# Mutating a minibinder against a bacterial universal stress protein

The starting design was a 77-residue minibinder modelled against a bacterial universal stress protein.

Target: MIKIEKILFPTDFSACSKHALKYALDIAVERGAKLYILHVIPKINVPVGTGGLTFPVSKLYEDMENEAKKNIYRLVPKRFMEKIQVENIIIRGTPFQEINKAAQKYDIDLITIATHGRTGLSHAILGSTAERVVRTAPCPVLCVRYRER

Starting binder: MPDLLRPNAVYTDRINGREYRVRIRAVSADRRRFSVRVGDVQLIYTPRALDSEADVRRVAREMAEAGAFLARIVARH

Backbone model:
């Protein structure tokens, strides 16, 4: 069996991602693995306007980081916090790039990712992101599909 | 053990009286990237080595073990 001691779980806090989290949690418990929960705040293009816009962009990122901290803190049910070690990571960047960077930095053995994202700041983050991660990741990738009938 | 290097290798695993289909296939043109699928979950990985008969047997065992593992995980959901 492949070694699974460190699991990376990228999330955009969508329902599809929360469905995939159930699998990441089960695997972490079964294998005694450390779970790294990653949220990537995508870079925002702001049109050049009046000279005061740098202030609004900085505040916008701060607000997104604070909201991400609240969402990520509440993501893992309390019953799992007693069973597994969890590390939360919030970073700005391009999702697939930051996922691959984290996989290398933390020596990740398994990436668990939703293959379909329908909500959040960017609809394409986990859909096209999952495809790019599969092609470029330095470790095995578990893809979890959520389908409505 | 099924021939895990055949295209579209499929078998059934039984867990707690329920049947789970395991599908194993090569998913790249060079046949070095593999998919193990059970239901809505799919594990994709590229073996580090696939150059000898011993490597082929090791990879076949790893994929079968991954299939059994995924079936157990799916059975909990």

The binder's fourth strand paired with the target's V141–R145 segment through backbone hydrogen bonds. Its helix lay across the target's N-terminus and the helical face bearing Y23, D26, I27 and E30.

All structures and mutation effects here were computed, not measured. Each variant was made from the reference, the best design so far.

## 1. R37E+F69L+A71S

Binder R37, on strand 3, sat near the target's like-charged R145. In the helix, F69 touched target M1, I4, I27, E30 and R31, while A71 had no lasting contact. Predictions suggested better binding, and this variant became the reference. L69 retained only target E30, and E37 and S71 made no stable contacts. Relief of charge repulsion may have helped, though no mutation was isolated.

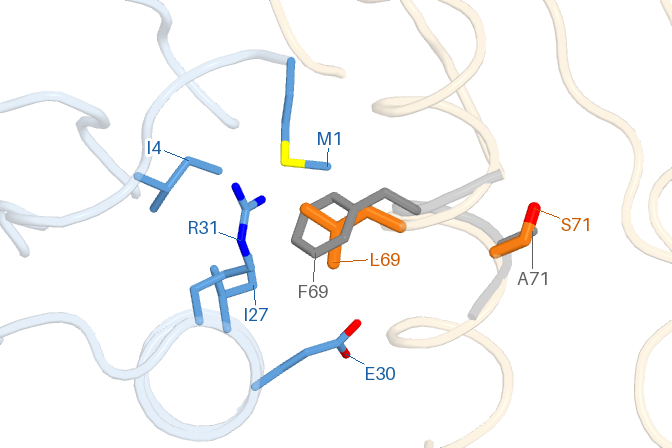
F69L and A71S with target M1, I4, I27, E30 and R31; old side chains are gray, new ones orange and target residues blue. Only one of the repeated predictions is pictured each time, with dashes for its possible hydrogen bonds; some don't hold up in repeat predictions, and the text doesn't count them.

## 2. Y45F+S52T+H77Q

Binder Y45, on strand 4, rested on target P140, and loop residue S52 was free. Terminal H77 touched target K22 and Y23 and hydrogen-bonded to D26. Together, these mutations yielded a much looser predicted binder. F45 and Q77 kept target P140 and D26, respectively, but the salt bridge from binder R72 to target E30 disappeared, as did E65's hydrogen bond to the target's M1. The responsible mutation was unclear.

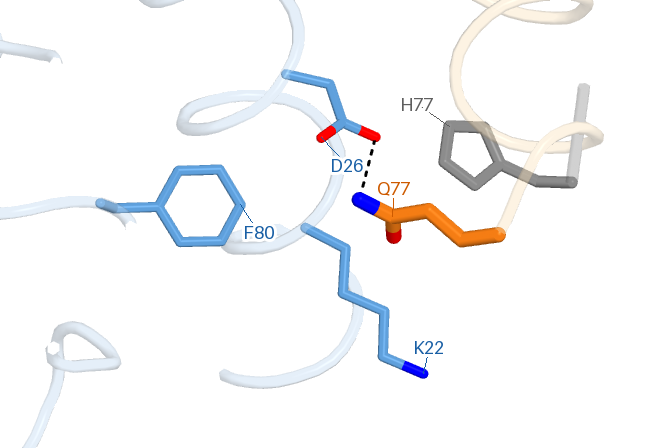
H77Q with target K22, D26 and F80, the old binder laid onto the new pose.

## 3. L43Y+I44L+L70M

On the pairing strand, binder L43 touched target P140 and L142, while I44 touched V134 and paired with V141. Helix residue L70 also met target L142. Under these mutations, predicted affinity fell sharply, and no reliable placement emerged. Reshaping three hydrophobic side chains may have spoiled a close fit.

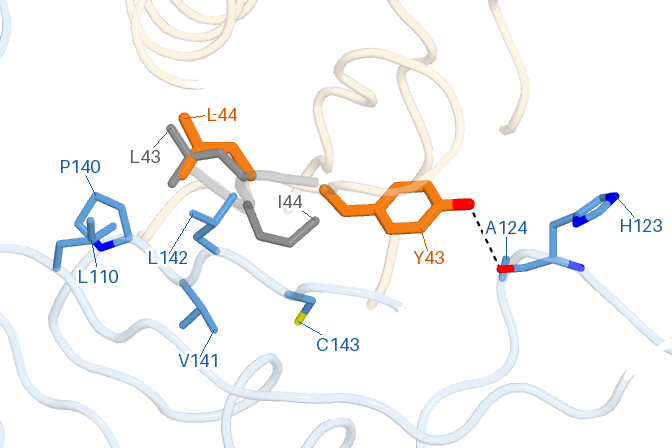
L43Y and I44L with target L110 and P140–C143.

## 4. R33W+D40N+H77V

Binder R33, on strand 3, grazed target V134. Loop residue D40 bonded to the backbone of target R145 and formed a salt bridge with R147; H77 bonded to target D26. In this variant, predicted recognition was far poorer, and the binding position was uncertain. Losing both an acid and a hydrogen-bonding side chain could have contributed.

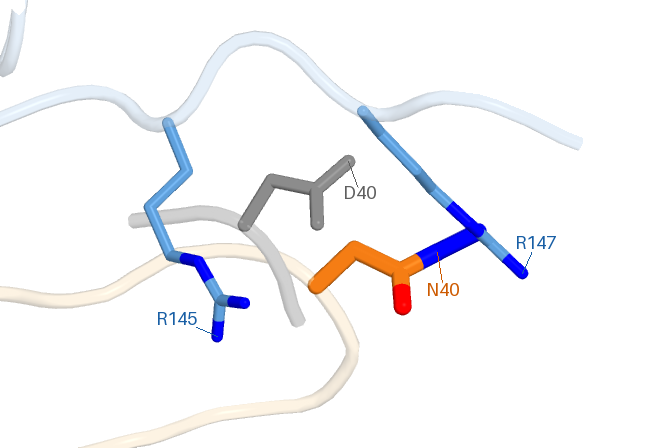
D40N with target R145 and R147.

## 5. D40V+V41I+I73L

Binder D40 engaged target R145 and R147, and strand residue V41 touched target Y23, L142 and V144. In the helix, I73 covered target Y23, D26 and I27. Modelling suggested much poorer binding, without a dependable complex. The lost charge or altered packing around target Y23 might have been responsible.

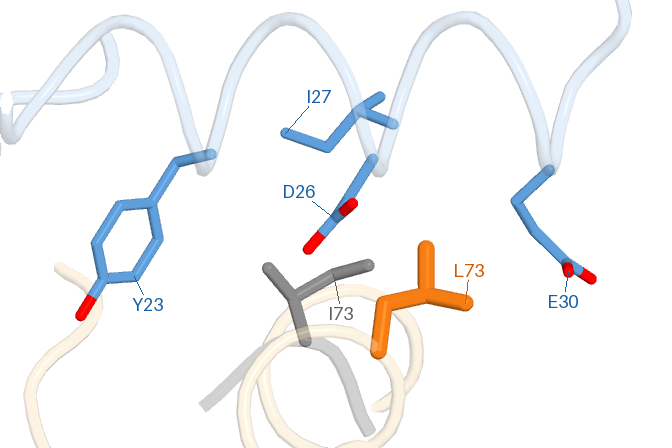
I73L with target Y23, D26, I27 and E30.

## 6. R33K+Q42K+L43F

Binder R33 brushed target V134, Q42 paired with target C143, and L43 sat against target P140 and L142. These substitutions produced a far looser predicted binder. Yet K33 bonded to the backbone of target V134 and R135, and F43 additionally reached target I2 and L110. K42 kept its pairing but put positive charge near target R145, a possible penalty, and binder V41 lost target L142.

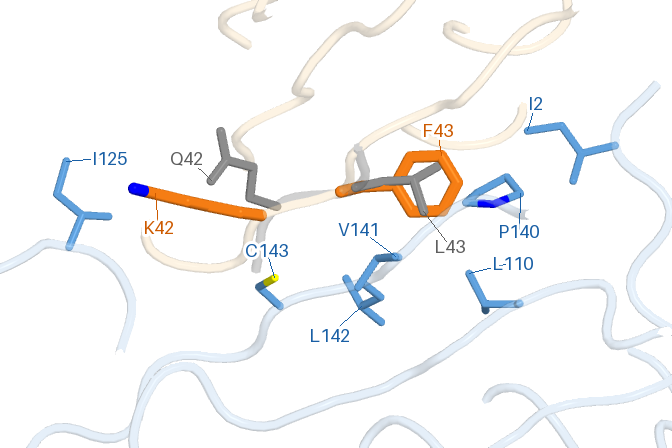
L43F and Q42K with target I2, L110 and P140–C143.

## 7. G39H+L43Q+L70R

Binder G39, in a loop, bonded through its backbone to target R145, while L43 and L70 both contacted target L142. Computed affinity dropped steeply, leaving no trustworthy pose. Polar side chains probably suited this hydrophobic patch badly, although replacing the flexible glycine could also have mattered.

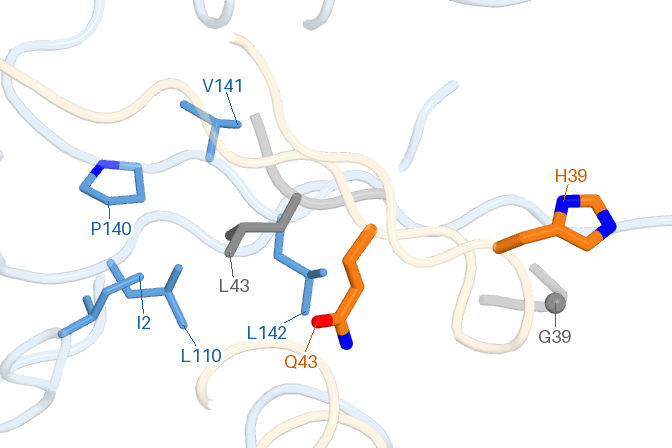
L43Q and G39H with target I2, L110 and P140–L142, the variant laid onto the earlier design's pose.

## 8. V27E+Q42E+H77Q

Binder V27, on strand 2, had no persistent contact. Q42 paired with target C143, and H77 met target K22, Y23 and D26. Predicted recognition was better, making this the new reference. E27 formed a salt bridge with target R135, and E42 added one with R145 while keeping its backbone pairing. Q77 retained target Y23 and D26. Charge complementarity plausibly explained the gain.

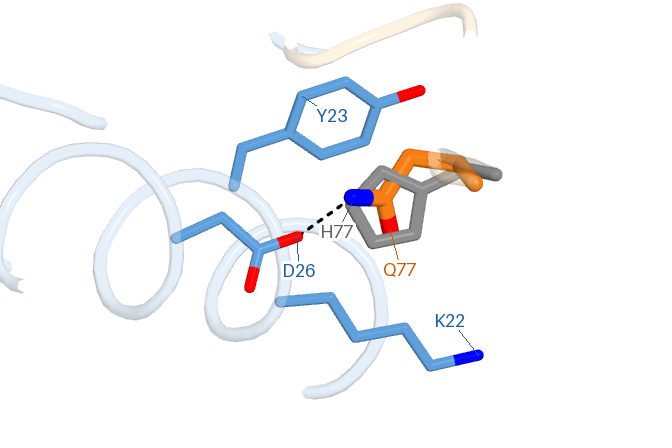
H77Q with target K22, Y23 and D26.

## 9. E27L+D40E+Y45H

Binder E27 bridged to target R135, D40 paired with target R145, and Y45 lay on target C139 and P140. Calculations suggested essentially unchanged binding, so the reference stayed. L27 lost the bridge, the longer E40 added hydrogen bonds to target H19 and Y23, and H45 preserved tyrosine's contacts. Either the bridge mattered little or the new bonds compensated.

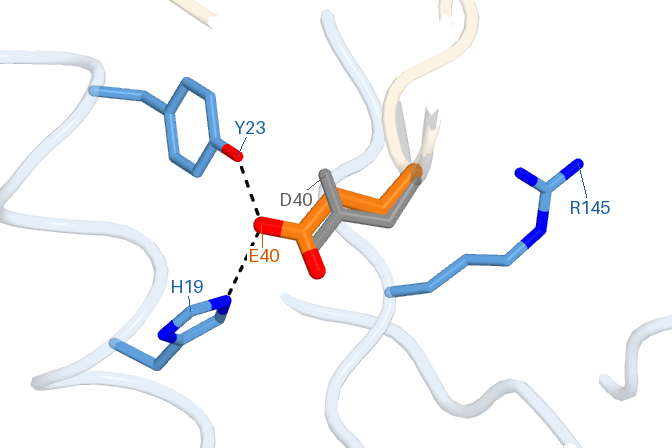
D40E with target H19, Y23 and R145.

## 10. E42D+A66G+L69G

Binder E42 engaged target C143 and R145. In the helix, A66 skimmed target M1 and I2, and L69 touched target E30 and R31. This combination gave a much weaker predicted binder that could not be placed reliably. Two glycines may have destabilized the helix while removing packing surface.

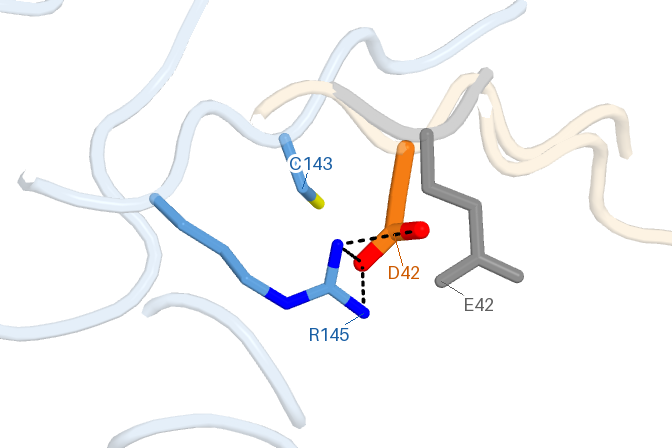
E42D with target C143 and R145.

## 11. R31L+E42R+Q77H

The binder's R31, on strand 3, lightly touched target R135. E42 bridged to target R145, and Q77 met target Y23 and D26. Expected affinity went down markedly. L31 made no lasting contact, and H77 regained target K22. R42 kept its backbone pairing but lost the salt bridge, and binder L43 slipped off target P140. As with lysine earlier, positive charge at position 42 was a likely liability.

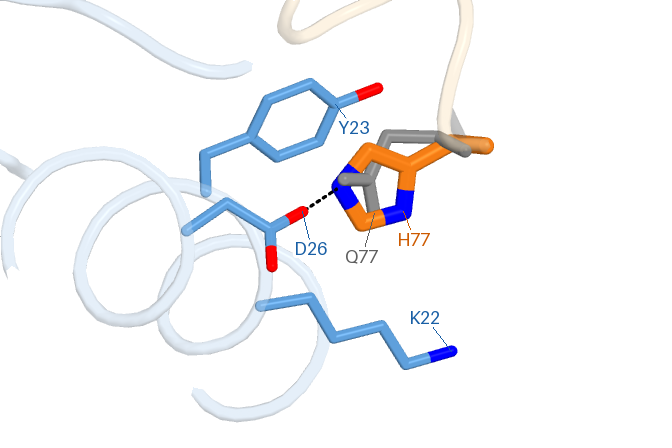
Q77H with target K22, Y23 and D26.

## 12. T12V+N16D+Y45H

Binder T12, on strand 1, and loop residue N16 had no regular target contacts; Y45 covered target C139 and P140. Modelled recognition was intact, and the reference was retained. V12 and D16 remained uninvolved, while H45 kept both contacts, suggesting that a smaller ring sufficed there.

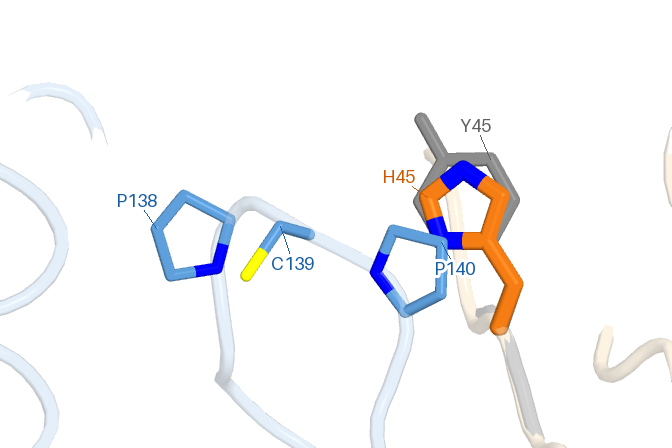
Y45H with target P138, C139 and P140.

## 13. E27D+E37D+L69M

Binder E27 bridged to target R135, E37 grazed target R145, and L69 met target E30 and R31. Predictions indicated about the same binding, leaving the reference in place. The shorter D27 only brushed target R135, D37 gained a bridge to R145, and M69 shifted onto target M1 and I27. These gains and losses may have balanced.

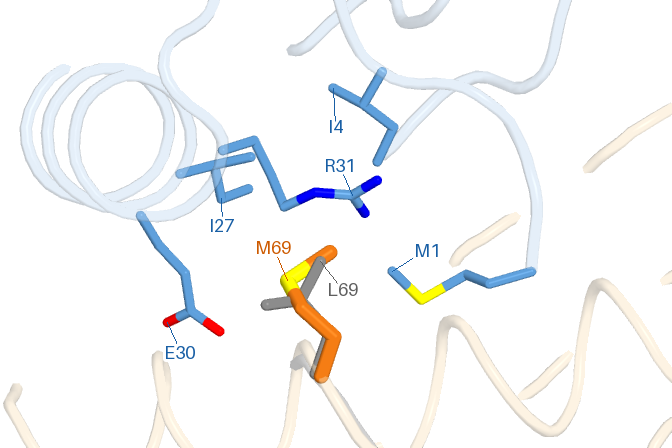
L69M with target M1, I4, I27, E30 and R31.

## 14. D40S+E42D+I73V

Binder D40 and E42 both engaged target R145, and I73 spanned target Y23, D26 and I27. These mutations yielded a looser predicted binder. S40 kept its backbone bond and added a hydrogen bond to target Y23, and D42 preserved the salt bridge. The smaller V73 reached only target I27, so reduced packing, or the missing charge at 40, could account for the decline.

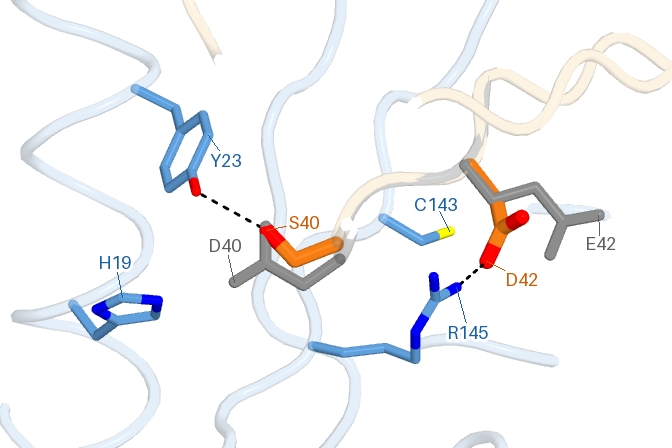
D40S and E42D with target H19, Y23, C143 and R145.

## 15. R33Y+D40A+I73L

Binder R33 skimmed target L126, E131 and V134, D40 paired with target R145, and I73 covered target Y23, D26 and I27. Predicted affinity fell a long way. Y33 had no stable contact, A40 kept the backbone bond, and L73 lost target Y23. Such modest contact changes did not fully explain the drop.

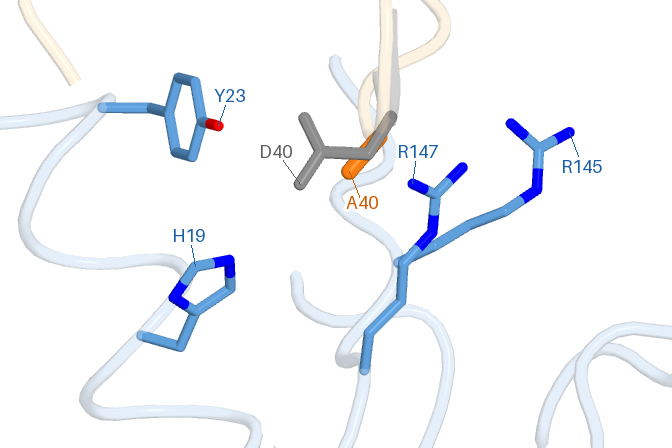
D40A with target H19, Y23, R145 and R147.

## 16. P2L+Y45H+M63F

Binder P2, near the N-terminus, was free, Y45 touched target C139 and P140, and helix residue M63 grazed target I2. Computed recognition was essentially unchanged, and the reference stood. L2 and F63 made no lasting contacts. H45 kept its packing and added a hydrogen bond to the backbone of target C139, without evident benefit.

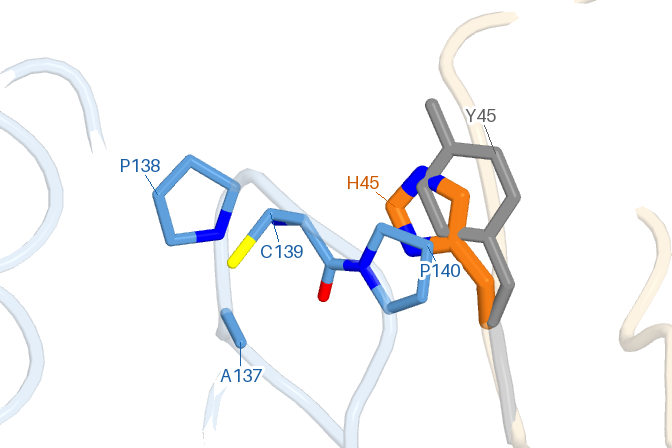
Y45H with target A137–P140.

## 17. E62Q+S71D+Q77H

In the binder's helix, E62 touched target I2 and S71 was free; Q77 met target Y23 and D26. Modelling suggested equivalent binding, so the reference was kept. Q62 retained target I2, D71 stayed uninvolved, and H77 added target K22 while bonding to D26. Either histidine or glutamine apparently served at the terminus.

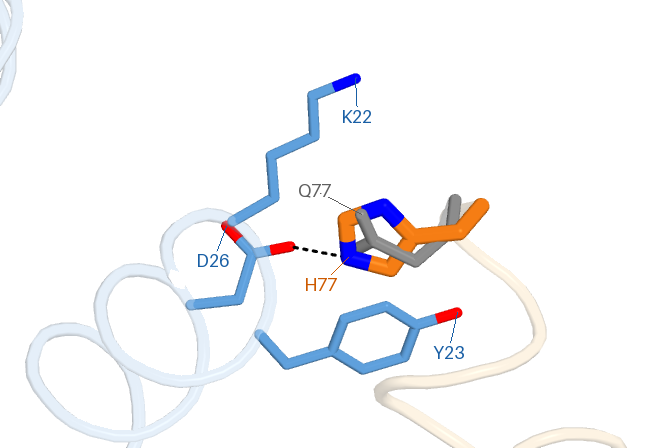
Q77H with target K22, Y23 and D26.

## What the target favored

The best design was variant 8, carrying V27E+R37E+Q42E+F69L+A71S+H77Q. It was predicted to bind far better than the start, with a confidently modelled interface.

Final binder: MPDLLRPNAVYTDRINGREYRVRIRAESADRRRFSVEVGDVELIYTPRALDSEADVRRVAREMAEAGALLSRIVARQ

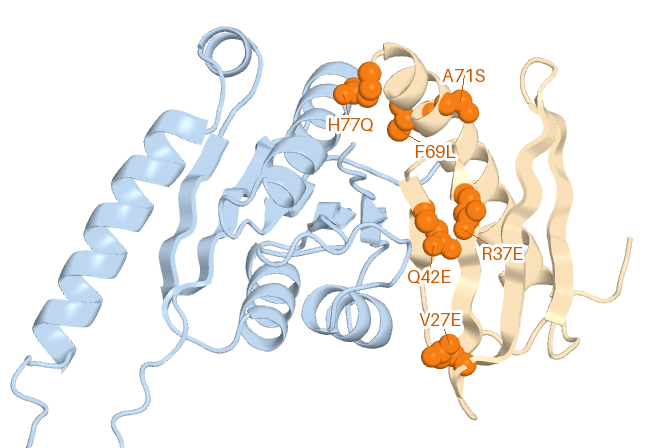
The whole final complex, with the target pale blue, the binder pale orange and side chains that differ from the start as orange spheres.

Because mutations always came in groups, preferences at single positions remained inferences. The predictions favored a strand pairing through binder positions 40, 42 and 44 with target R145, C143 and V141. Aliphatic V41, L43, I44 and L70 packed around it, and every variant altering one fared far worse. Isoleucine at binder position 73 suited the target's Y23 and I27 better than leucine or valine appeared to.

Near target R145, the predictions favored acids: aspartate or glutamate at binder position 40, and glutamate at 42. Around the rim, they favored keeping binder R72 opposite target E30 and a hydrogen-bond donor at 77 for target D26. Binder position 45 accepted tyrosine or histidine, 69 accepted leucine or methionine, and the salt bridge from 27 seemed replaceable.

The changes to avoid, on these predictions, were positive charge at binder position 42, neutral residues at 40, aromatic or polar residues at 43, and glycines in the helix. Every replacement of binder R33 also accompanied a large loss, despite its light contacts.